Interviewer: The target is a Nif11 domain-containing protein from Prochlorococcus: MANQLGQFIRKSKSDASLKAQLKSNCADVVAIAKAHGFVITEEDLNDFEESSKAFIDRTIKSIGMGDPEETMKRYQVYNLVLSAWIRQKTKPIQL

The starting design is a 64-residue minibinder: MSERERIIDRTYAAMPEVYRAAKRNGDSARTIMIKLSEFAIREFERNGLEKDAENVRLPLEAIR

Co-folded model of the target and the binder:
């Protein structure tokens, strides 16, 4: 399970088609992953988001510097899967 | 306090020294985050906390 998400993340860094799909405003991350041969769940994606935030927050507090929100936003620039998932969950319902 | 929580607390308590060493080395902010992540993974794995290490490894994969 975690291996498939990690492999999906790795592919998203080098595959132009996958990058384009994940950058779409209407991206459905689970469906995109399935189309590329990866079985990941909404629970996997929620756990990934939560652990990323917790690690960043705890690390910045421990070293005594940095802005957790800015750091998380920079993190999303590097992680198309995470940014697509957050956008998918927080996108308001269109007309 | 559980043994897991004690290990995690000590790992994060050591992060300022790892951070200061990376800064002295002139490492970029990205490289510093990579080194802090790798440090946490090594400590968690050394102490048998495989899930905690994996929870750091996934975010690290994205920034490498």
């Amino acid at each position: 399970m975690a291996n498939q998400l990690g492999q999906f993340i790795r592919k998203s860094k080098s595959d132009a088609s996958l990058k384009a799909q994940l950058k779409s405003n209407c991206a459905d991350v689970v469906a995109i992953a399935k189309a590329h041969g990866f079985v990941i769940t909404e629970e996997d994606l929620n756990d990934f988001e939560e652990s990323s935030k917790a690690f960043i927050d705890r690390t910045i507090k421990s070293i005594g510097m940095g802005d957790p929100e800015e750091t998380m936003k920079r993190y999303q620039v590097y992680n198309l899967v995470l940014s697509a998932w957050i956008r998918q969950k927080t996108k308001p319902i269109q007309l | 306090m559980s043994e897991r929580e004690r290990i995690i607390d000590r790992t994060y308590a050591a992060m300022p020294e790892v951070y200061r060493a990376a800064k002295r080395n002139g490492d970029s902010a990205r490289t510093i985050m990579i080194k802090l992540s790798e440090f946490a993974i090594r400590e968690f794995e050394r102490n048998g906390l495989e899930k905690d290490a994996e929870n750091v490894r996934l975010p690290l994969e994205a920034i490498r």

What is the site like?

Designer: It is mostly helical. The target offers hydrophobic side chains, including Phe48, Phe55, Ile63 and Tyr75, alongside positive ones such as Arg10 and Arg58. All structures and binding effects here are computed predictions, not measurements. Each design is compared with its parent, the best so far.

Interviewer: Does I8E+Y19E compromise binding?

Designer: Yes, predicted binding falls. In binder helix 1, position 8 only grazes target Arg58 either way. Tyr19 rests against target Ile63 and Met65, while Glu19 keeps only Ile63. A charge probably suits that greasy patch poorly.

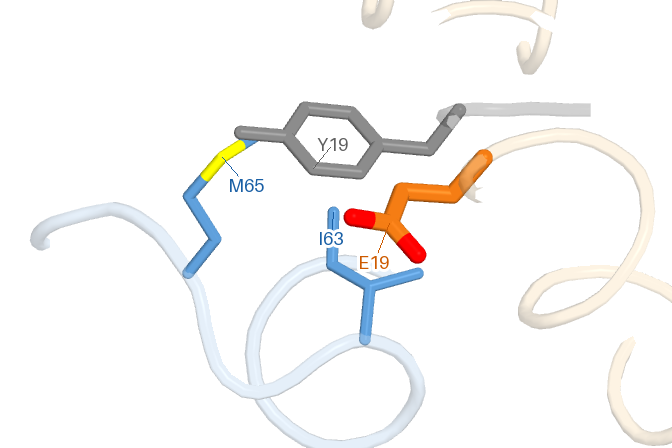
Y19E beside target Ile63 and Met65, with the old side chain gray, the new one orange and target residues blue. These views use one predicted model apiece and draw its polar contacts as dashes; only those that persist from model to model count as bonds in the text.

Interviewer: After Y12L+I63L, does the binder attach better?

Designer: No, it is predicted to attach less well. Binder Tyr12 covers target Phe55, Arg58, Thr59 and Ser62. The smaller leucine packs only against Arg58, with a backbone hydrogen bond to Ser62, and binder Asp9 loses its salt bridge to Arg58. Binder position 63 keeps its partners, so the missing ring is the likelier cause.

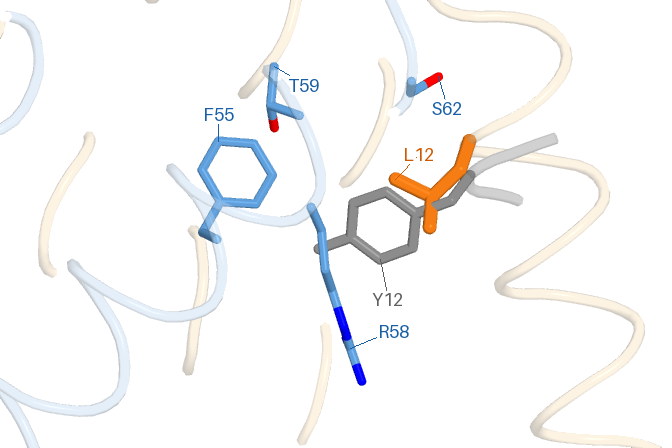
Y12L beside target Phe55, Arg58, Thr59 and Ser62.

Interviewer: Does it bind better with L60F?

Designer: Yes, in the prediction, and this becomes the parent. In binder helix 3, Leu60 brushes target Tyr75, while Phe60 has no lasting target contact. The contacts don't explain the gain.

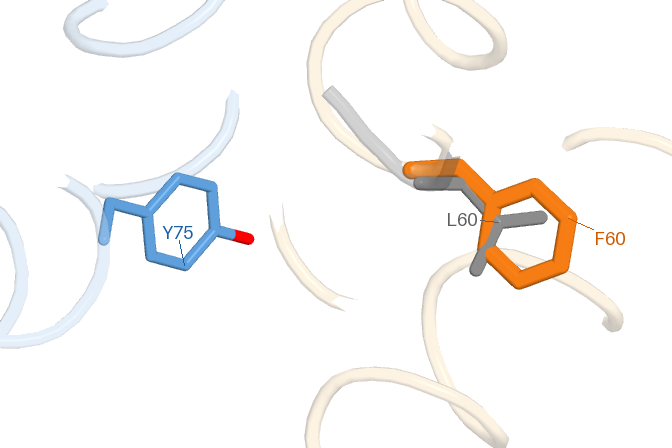
L60F near target Tyr75.

Interviewer: I can only afford changes that improve binding. Does A62T qualify?

Designer: It doesn't; computed binding goes down. Binder Ala62 sits against target Asn79, and threonine loses that contact, perhaps because its branched side chain fits less easily.

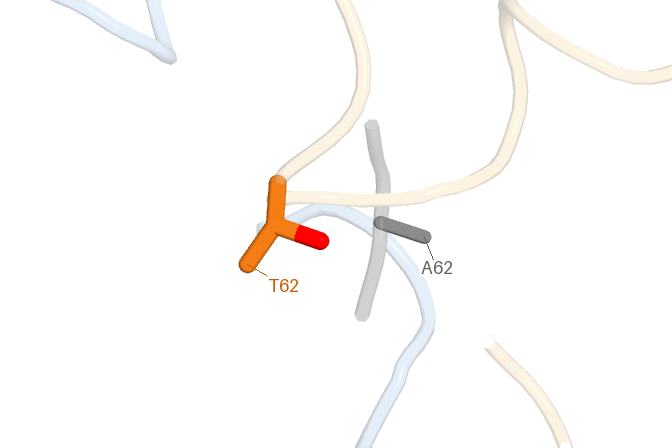
A62T, with the old binder laid onto the new pose and no target residue close enough to draw.

Interviewer: What happens with R64L?

Designer: Binding is expected to deteriorate. The binder's terminal arginine skims target Lys13, whereas leucine makes a backbone hydrogen bond to it. That leaves the loss unexplained.

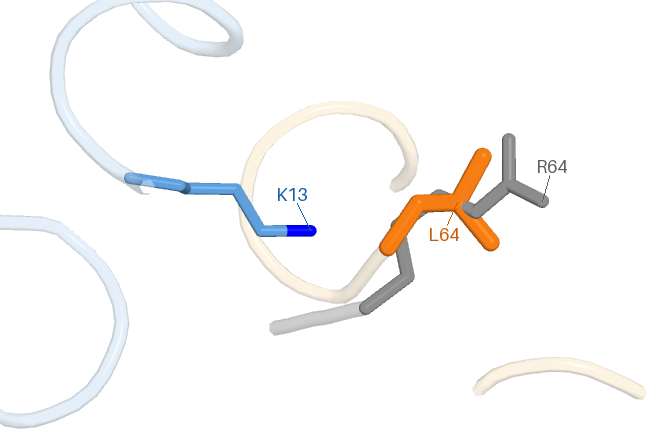
R64L beside target Lys13.

Interviewer: Does R30D compromise binding?

Designer: No, it is a predicted improvement and is carried forward. In binder helix 2, Arg30 leans on target Tyr78, while Asp30 forms a salt bridge with target Arg74. Opposite charges plausibly help, though contacts along binder helix 3 also rearrange.

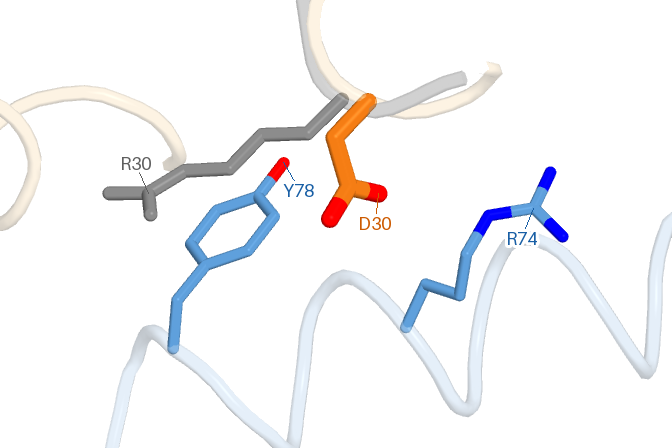
R30D beside target Arg74 and Tyr78.

Interviewer: After Y12F+P59F, does it attach better than before?

Designer: Yes, modelled attachment improves, making this the parent. Binder Phe12 keeps the tyrosine's neighbours. In helix 3, Pro59 touches target Phe48, Ser52 and Tyr75, while Phe59 meets Ser52, Phe55, Ile56 and Tyr75. The ring may fill this hydrophobic pocket better, though this design alone cannot separate the changes.

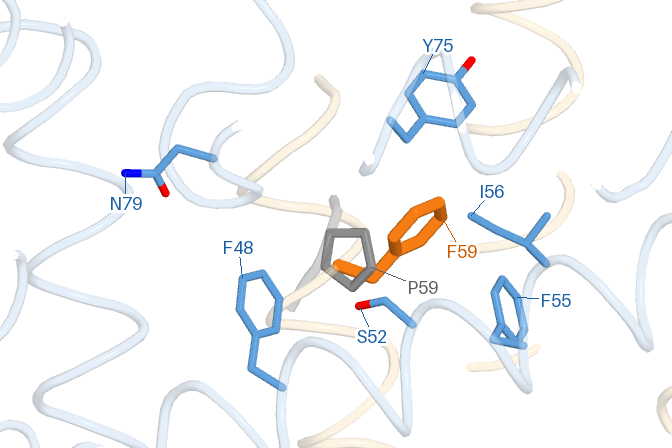
P59F among target Phe48, Ser52, Phe55, Ile56 and Tyr75.

Interviewer: Is binding better with K23R?

Designer: No, it is predicted to be worse. Both binder side chains hydrogen-bond to the backbone of target Leu95, so the contacts offer no reason.

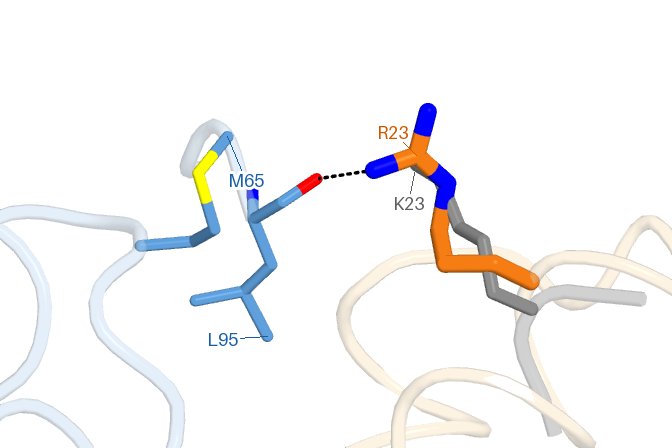
K23R near target Met65 and Leu95.

Interviewer: Does P16H+D30E qualify as an improvement?

Designer: It doesn't; predicted binding drops sharply. Binder Pro16 nestles against target Ser62, which histidine hardly reaches. Binder Glu30 keeps the bridge to target Arg74 but loses the hydrogen bond that Asp30 now makes to Tyr75. Either change could be responsible.

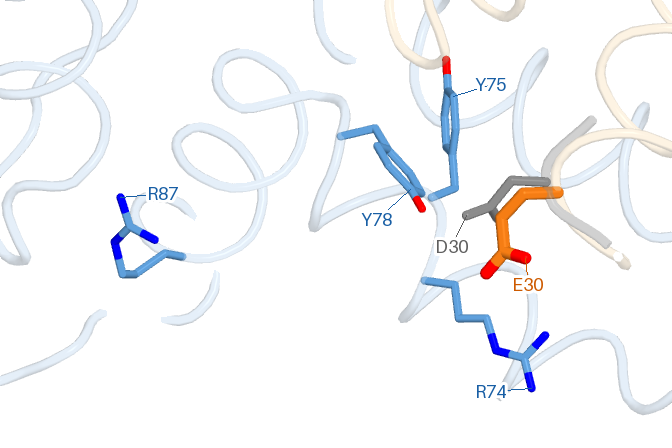
D30E near target Arg74, Tyr75, Tyr78 and Arg87.

Interviewer: What happens when the binder carries F59Q?

Designer: Computed binding deteriorates greatly. Glutamine hydrogen-bonds to target Ser52 but gives up Phe55, Ile56 and Tyr75. A polar bond apparently cannot replace the ring's hydrophobic packing.

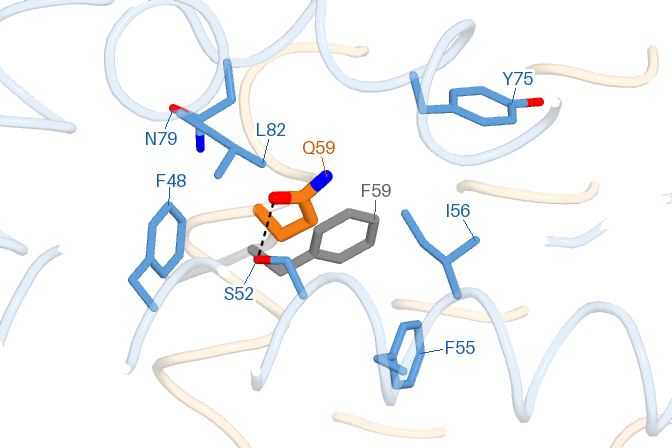
F59Q among target Ser52, Phe55, Ile56 and Tyr75.

Interviewer: Does F12W+P16L compromise binding?

Designer: Yes, according to the prediction. Binder Trp12 adds a hydrogen bond to target Thr59, and position 16 moves from target Ser62 to Ile63. However, binder Met15 loses target Phe55, and binder Leu36 loses Thr59. The added bulk may disturb neighbouring packing.

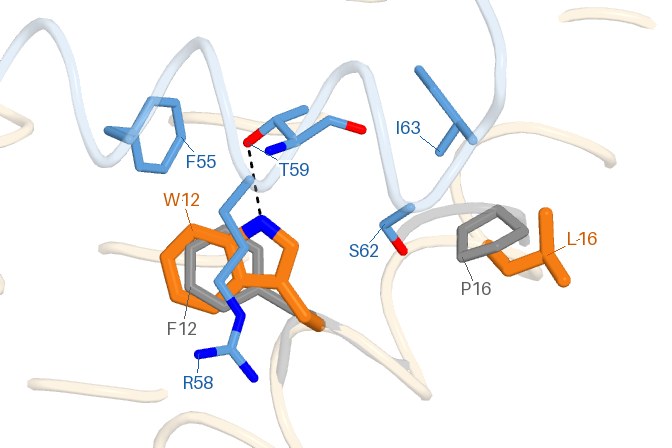
F12W+P16L beside target Phe55, Arg58, Thr59, Ser62 and Ile63.

Interviewer: Does it attach better after D30A+M33V?

Designer: No, it is expected to attach far less well. Binder Ala30 cannot make aspartate's bonds to target Arg74 and Tyr75. Binder Met33 reaches target Thr59, Tyr75 and Leu95, while the shorter valine keeps only Tyr75. Both losses on helix 2 may contribute.

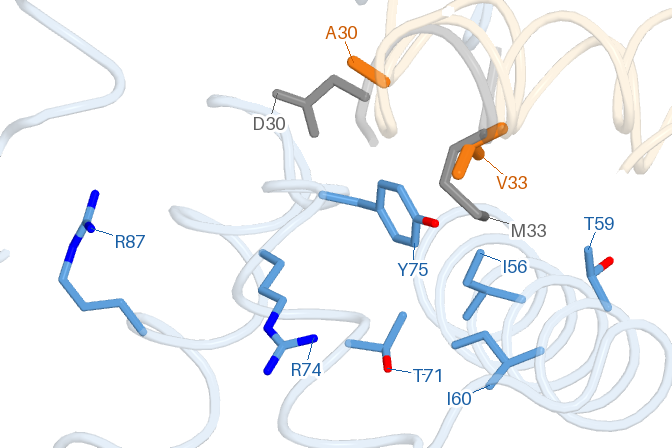
D30A+M33V near target Thr59, Arg74 and Tyr75.

Interviewer: Does it bind better with F59Y?

Designer: No, modelled binding is worse. Tyrosine gains target Phe48 and Leu82 but loses Phe55. Its hydroxyl may be costly to bury among hydrophobic neighbours.

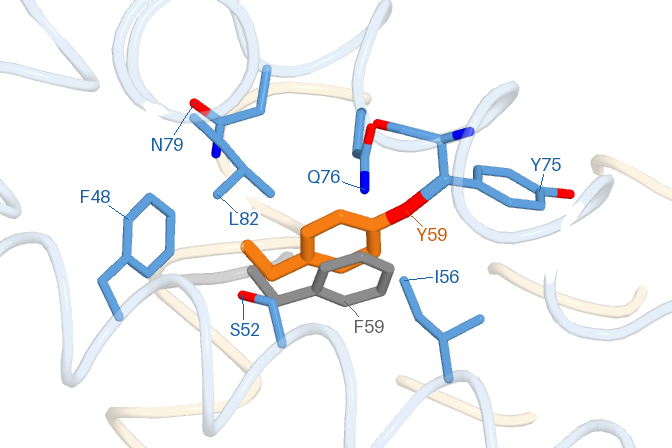
F59Y among target Phe48, Ile56, Tyr75 and Leu82.

Interviewer: Would F59W earn a place in my budget?

Designer: No, predicted binding goes down. Tryptophan touches the same target residues as phenylalanine, so the contacts don't say why. The larger ring may simply fit less comfortably.

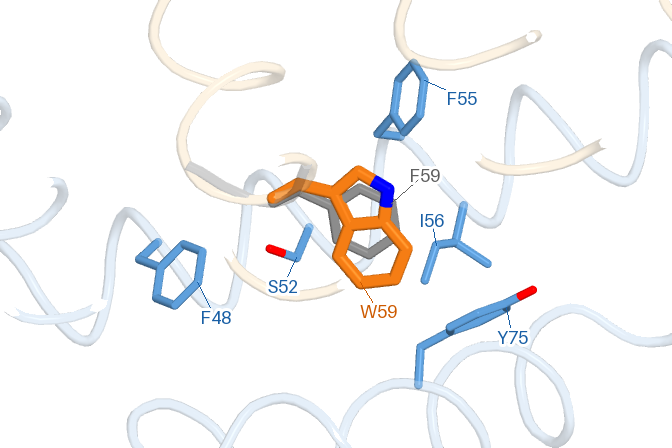
F59W among target Ser52, Phe55, Ile56 and Tyr75.

Interviewer: What does N55Q+I63D do to binding?

Designer: It is expected to stay level, and the parent stands. Binder position 55 loosens against target Ser51, and binder position 63 trades packing on target Tyr75 for a faint touch of Tyr78. Binder Phe60 picks up Tyr75, which may compensate.

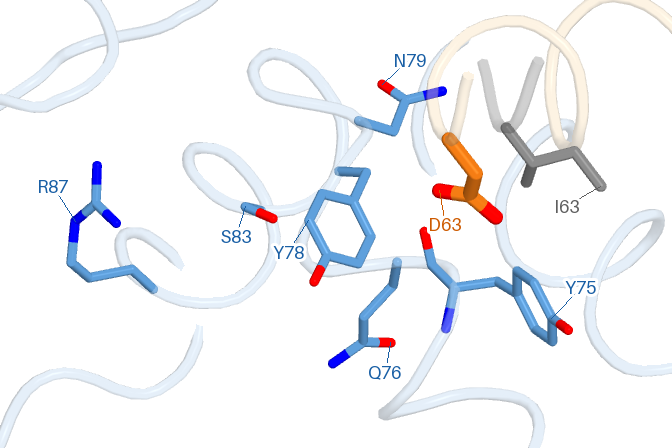
I63D near target Tyr75, Tyr78 and Asn79.

Interviewer: Does F12Y+D30R compromise binding?

Designer: No, it roughly matches the parent in the prediction, and isn't kept. Binder Tyr12 covers much the same surface, while Arg30 loses the bonds to target Arg74 and Tyr75, so those seem dispensable here. Both changes restore starting residues, which points to binder Phe59 as the main source of the Y12F+P59F gain.

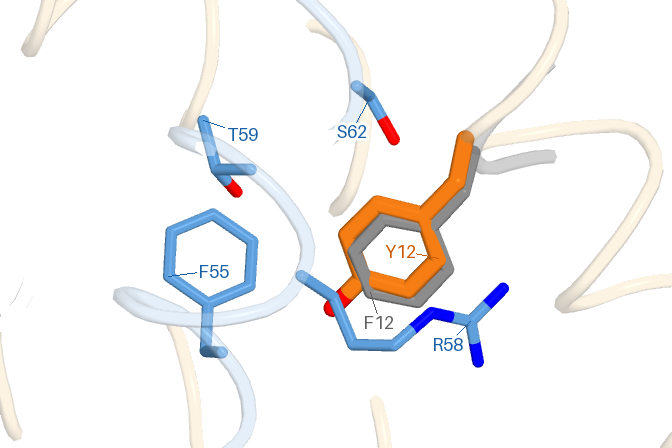
F12Y beside target Phe55, Arg58, Thr59 and Ser62.

Interviewer: After Y19F+K23R, does it attach better?

Designer: Yes, computed attachment improves, and both changes enter the parent. Binder Phe19 keeps target Ile63 and Met65, Arg23 just brushes Met65, and both positions let go of target Leu95. Since K23R alone fares worse, Y19F probably supplies the benefit, perhaps by removing a hydroxyl from a greasy patch.

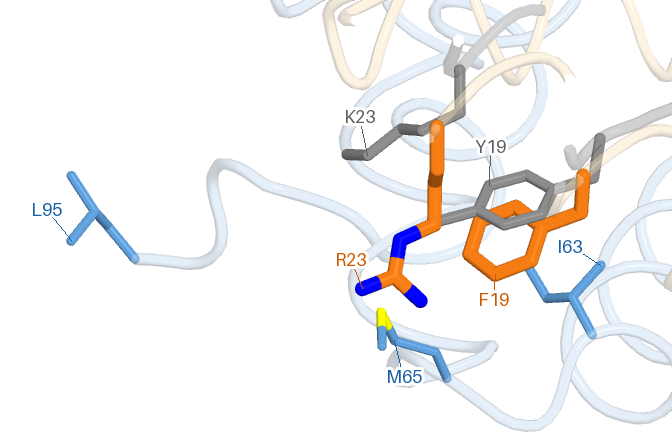
Y19F+K23R near target Ile63, Met65 and Leu95.

Interviewer: Is binding better with F19V+F59Y?

Designer: No, it is predicted to be much worse. Binder Val19 holds target Ile63 but falls short of Met65. Binder Tyr59 gains a hydrogen bond to the backbone of target Met72 and loses Gln76. F59Y is already unfavorable alone in an earlier parent, and losing the ring at 19 probably adds to the cost.

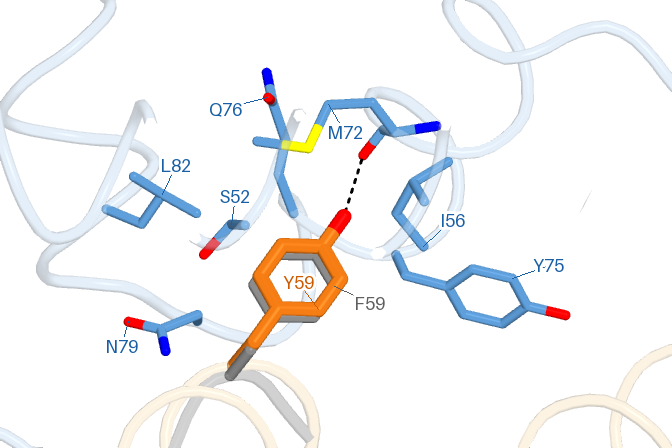
F59Y among target Ile56, Met72, Tyr75 and Gln76.

Interviewer: Does L36Y+L58I qualify as a gain?

Designer: It doesn't; modelled binding falls steeply. Binder Tyr36 meets target Thr59 and Ile63, as leucine does, but may crowd them. Binder Ile58 gains target Leu5 while losing Arg10 and a backbone hydrogen bond to Asn79. Neither change can be singled out.

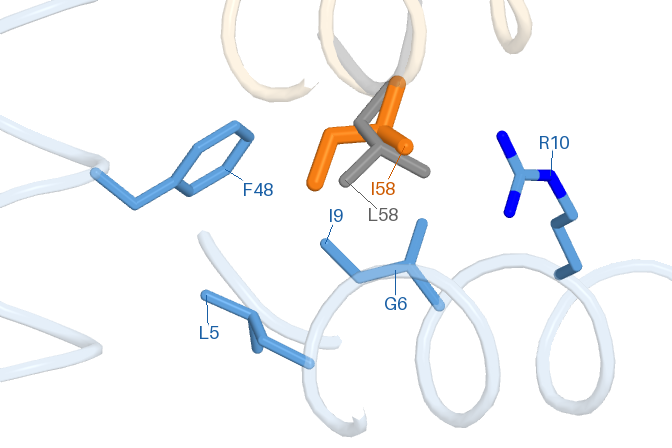
L58I beside target Leu5, Gly6, Ile9, Arg10 and Phe48.

Interviewer: Which design is best overall?

Designer: The one carrying Y12F+Y19F+K23R+R30D+P59F+L60F. It is predicted to bind far better than the start, with a confidently modelled interface. Its sequence is: MSERERIIDRTFAAMPEVFRAARRNGDSADTIMIKLSEFAIREFERNGLEKDAENVRLFFEAIR

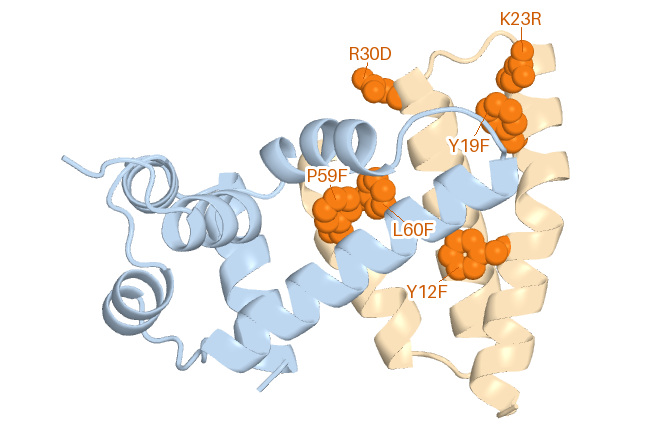
The final complex, with the target pale blue, the binder pale orange and side chains that differ from the start as orange spheres.

Interviewer: What does this target want from a binder?

Designer: The predictions favor well-fitted aromatic rings. The clearest is phenylalanine at binder position 59, among target Phe48, Ile56 and Tyr75. They also favor phenylalanine or tyrosine at binder position 12, across target Phe55, Arg58 and Thr59, and phenylalanine at 19, against target Ile63 and Met65. Binder Phe60 helps for less obvious reasons. Aspartate at binder position 30 suits target Arg74, though that pairing appears optional.

They favor keeping binder Ala62 and Arg64 and, on the weaker evidence of paired changes, Pro16, Met33, Leu36 and Leu58. They discourage polar or oversized replacements at binder position 59 and giving up the rings at 12 and 19. An extra hydrogen bond is not expected to make up for lost hydrophobic packing.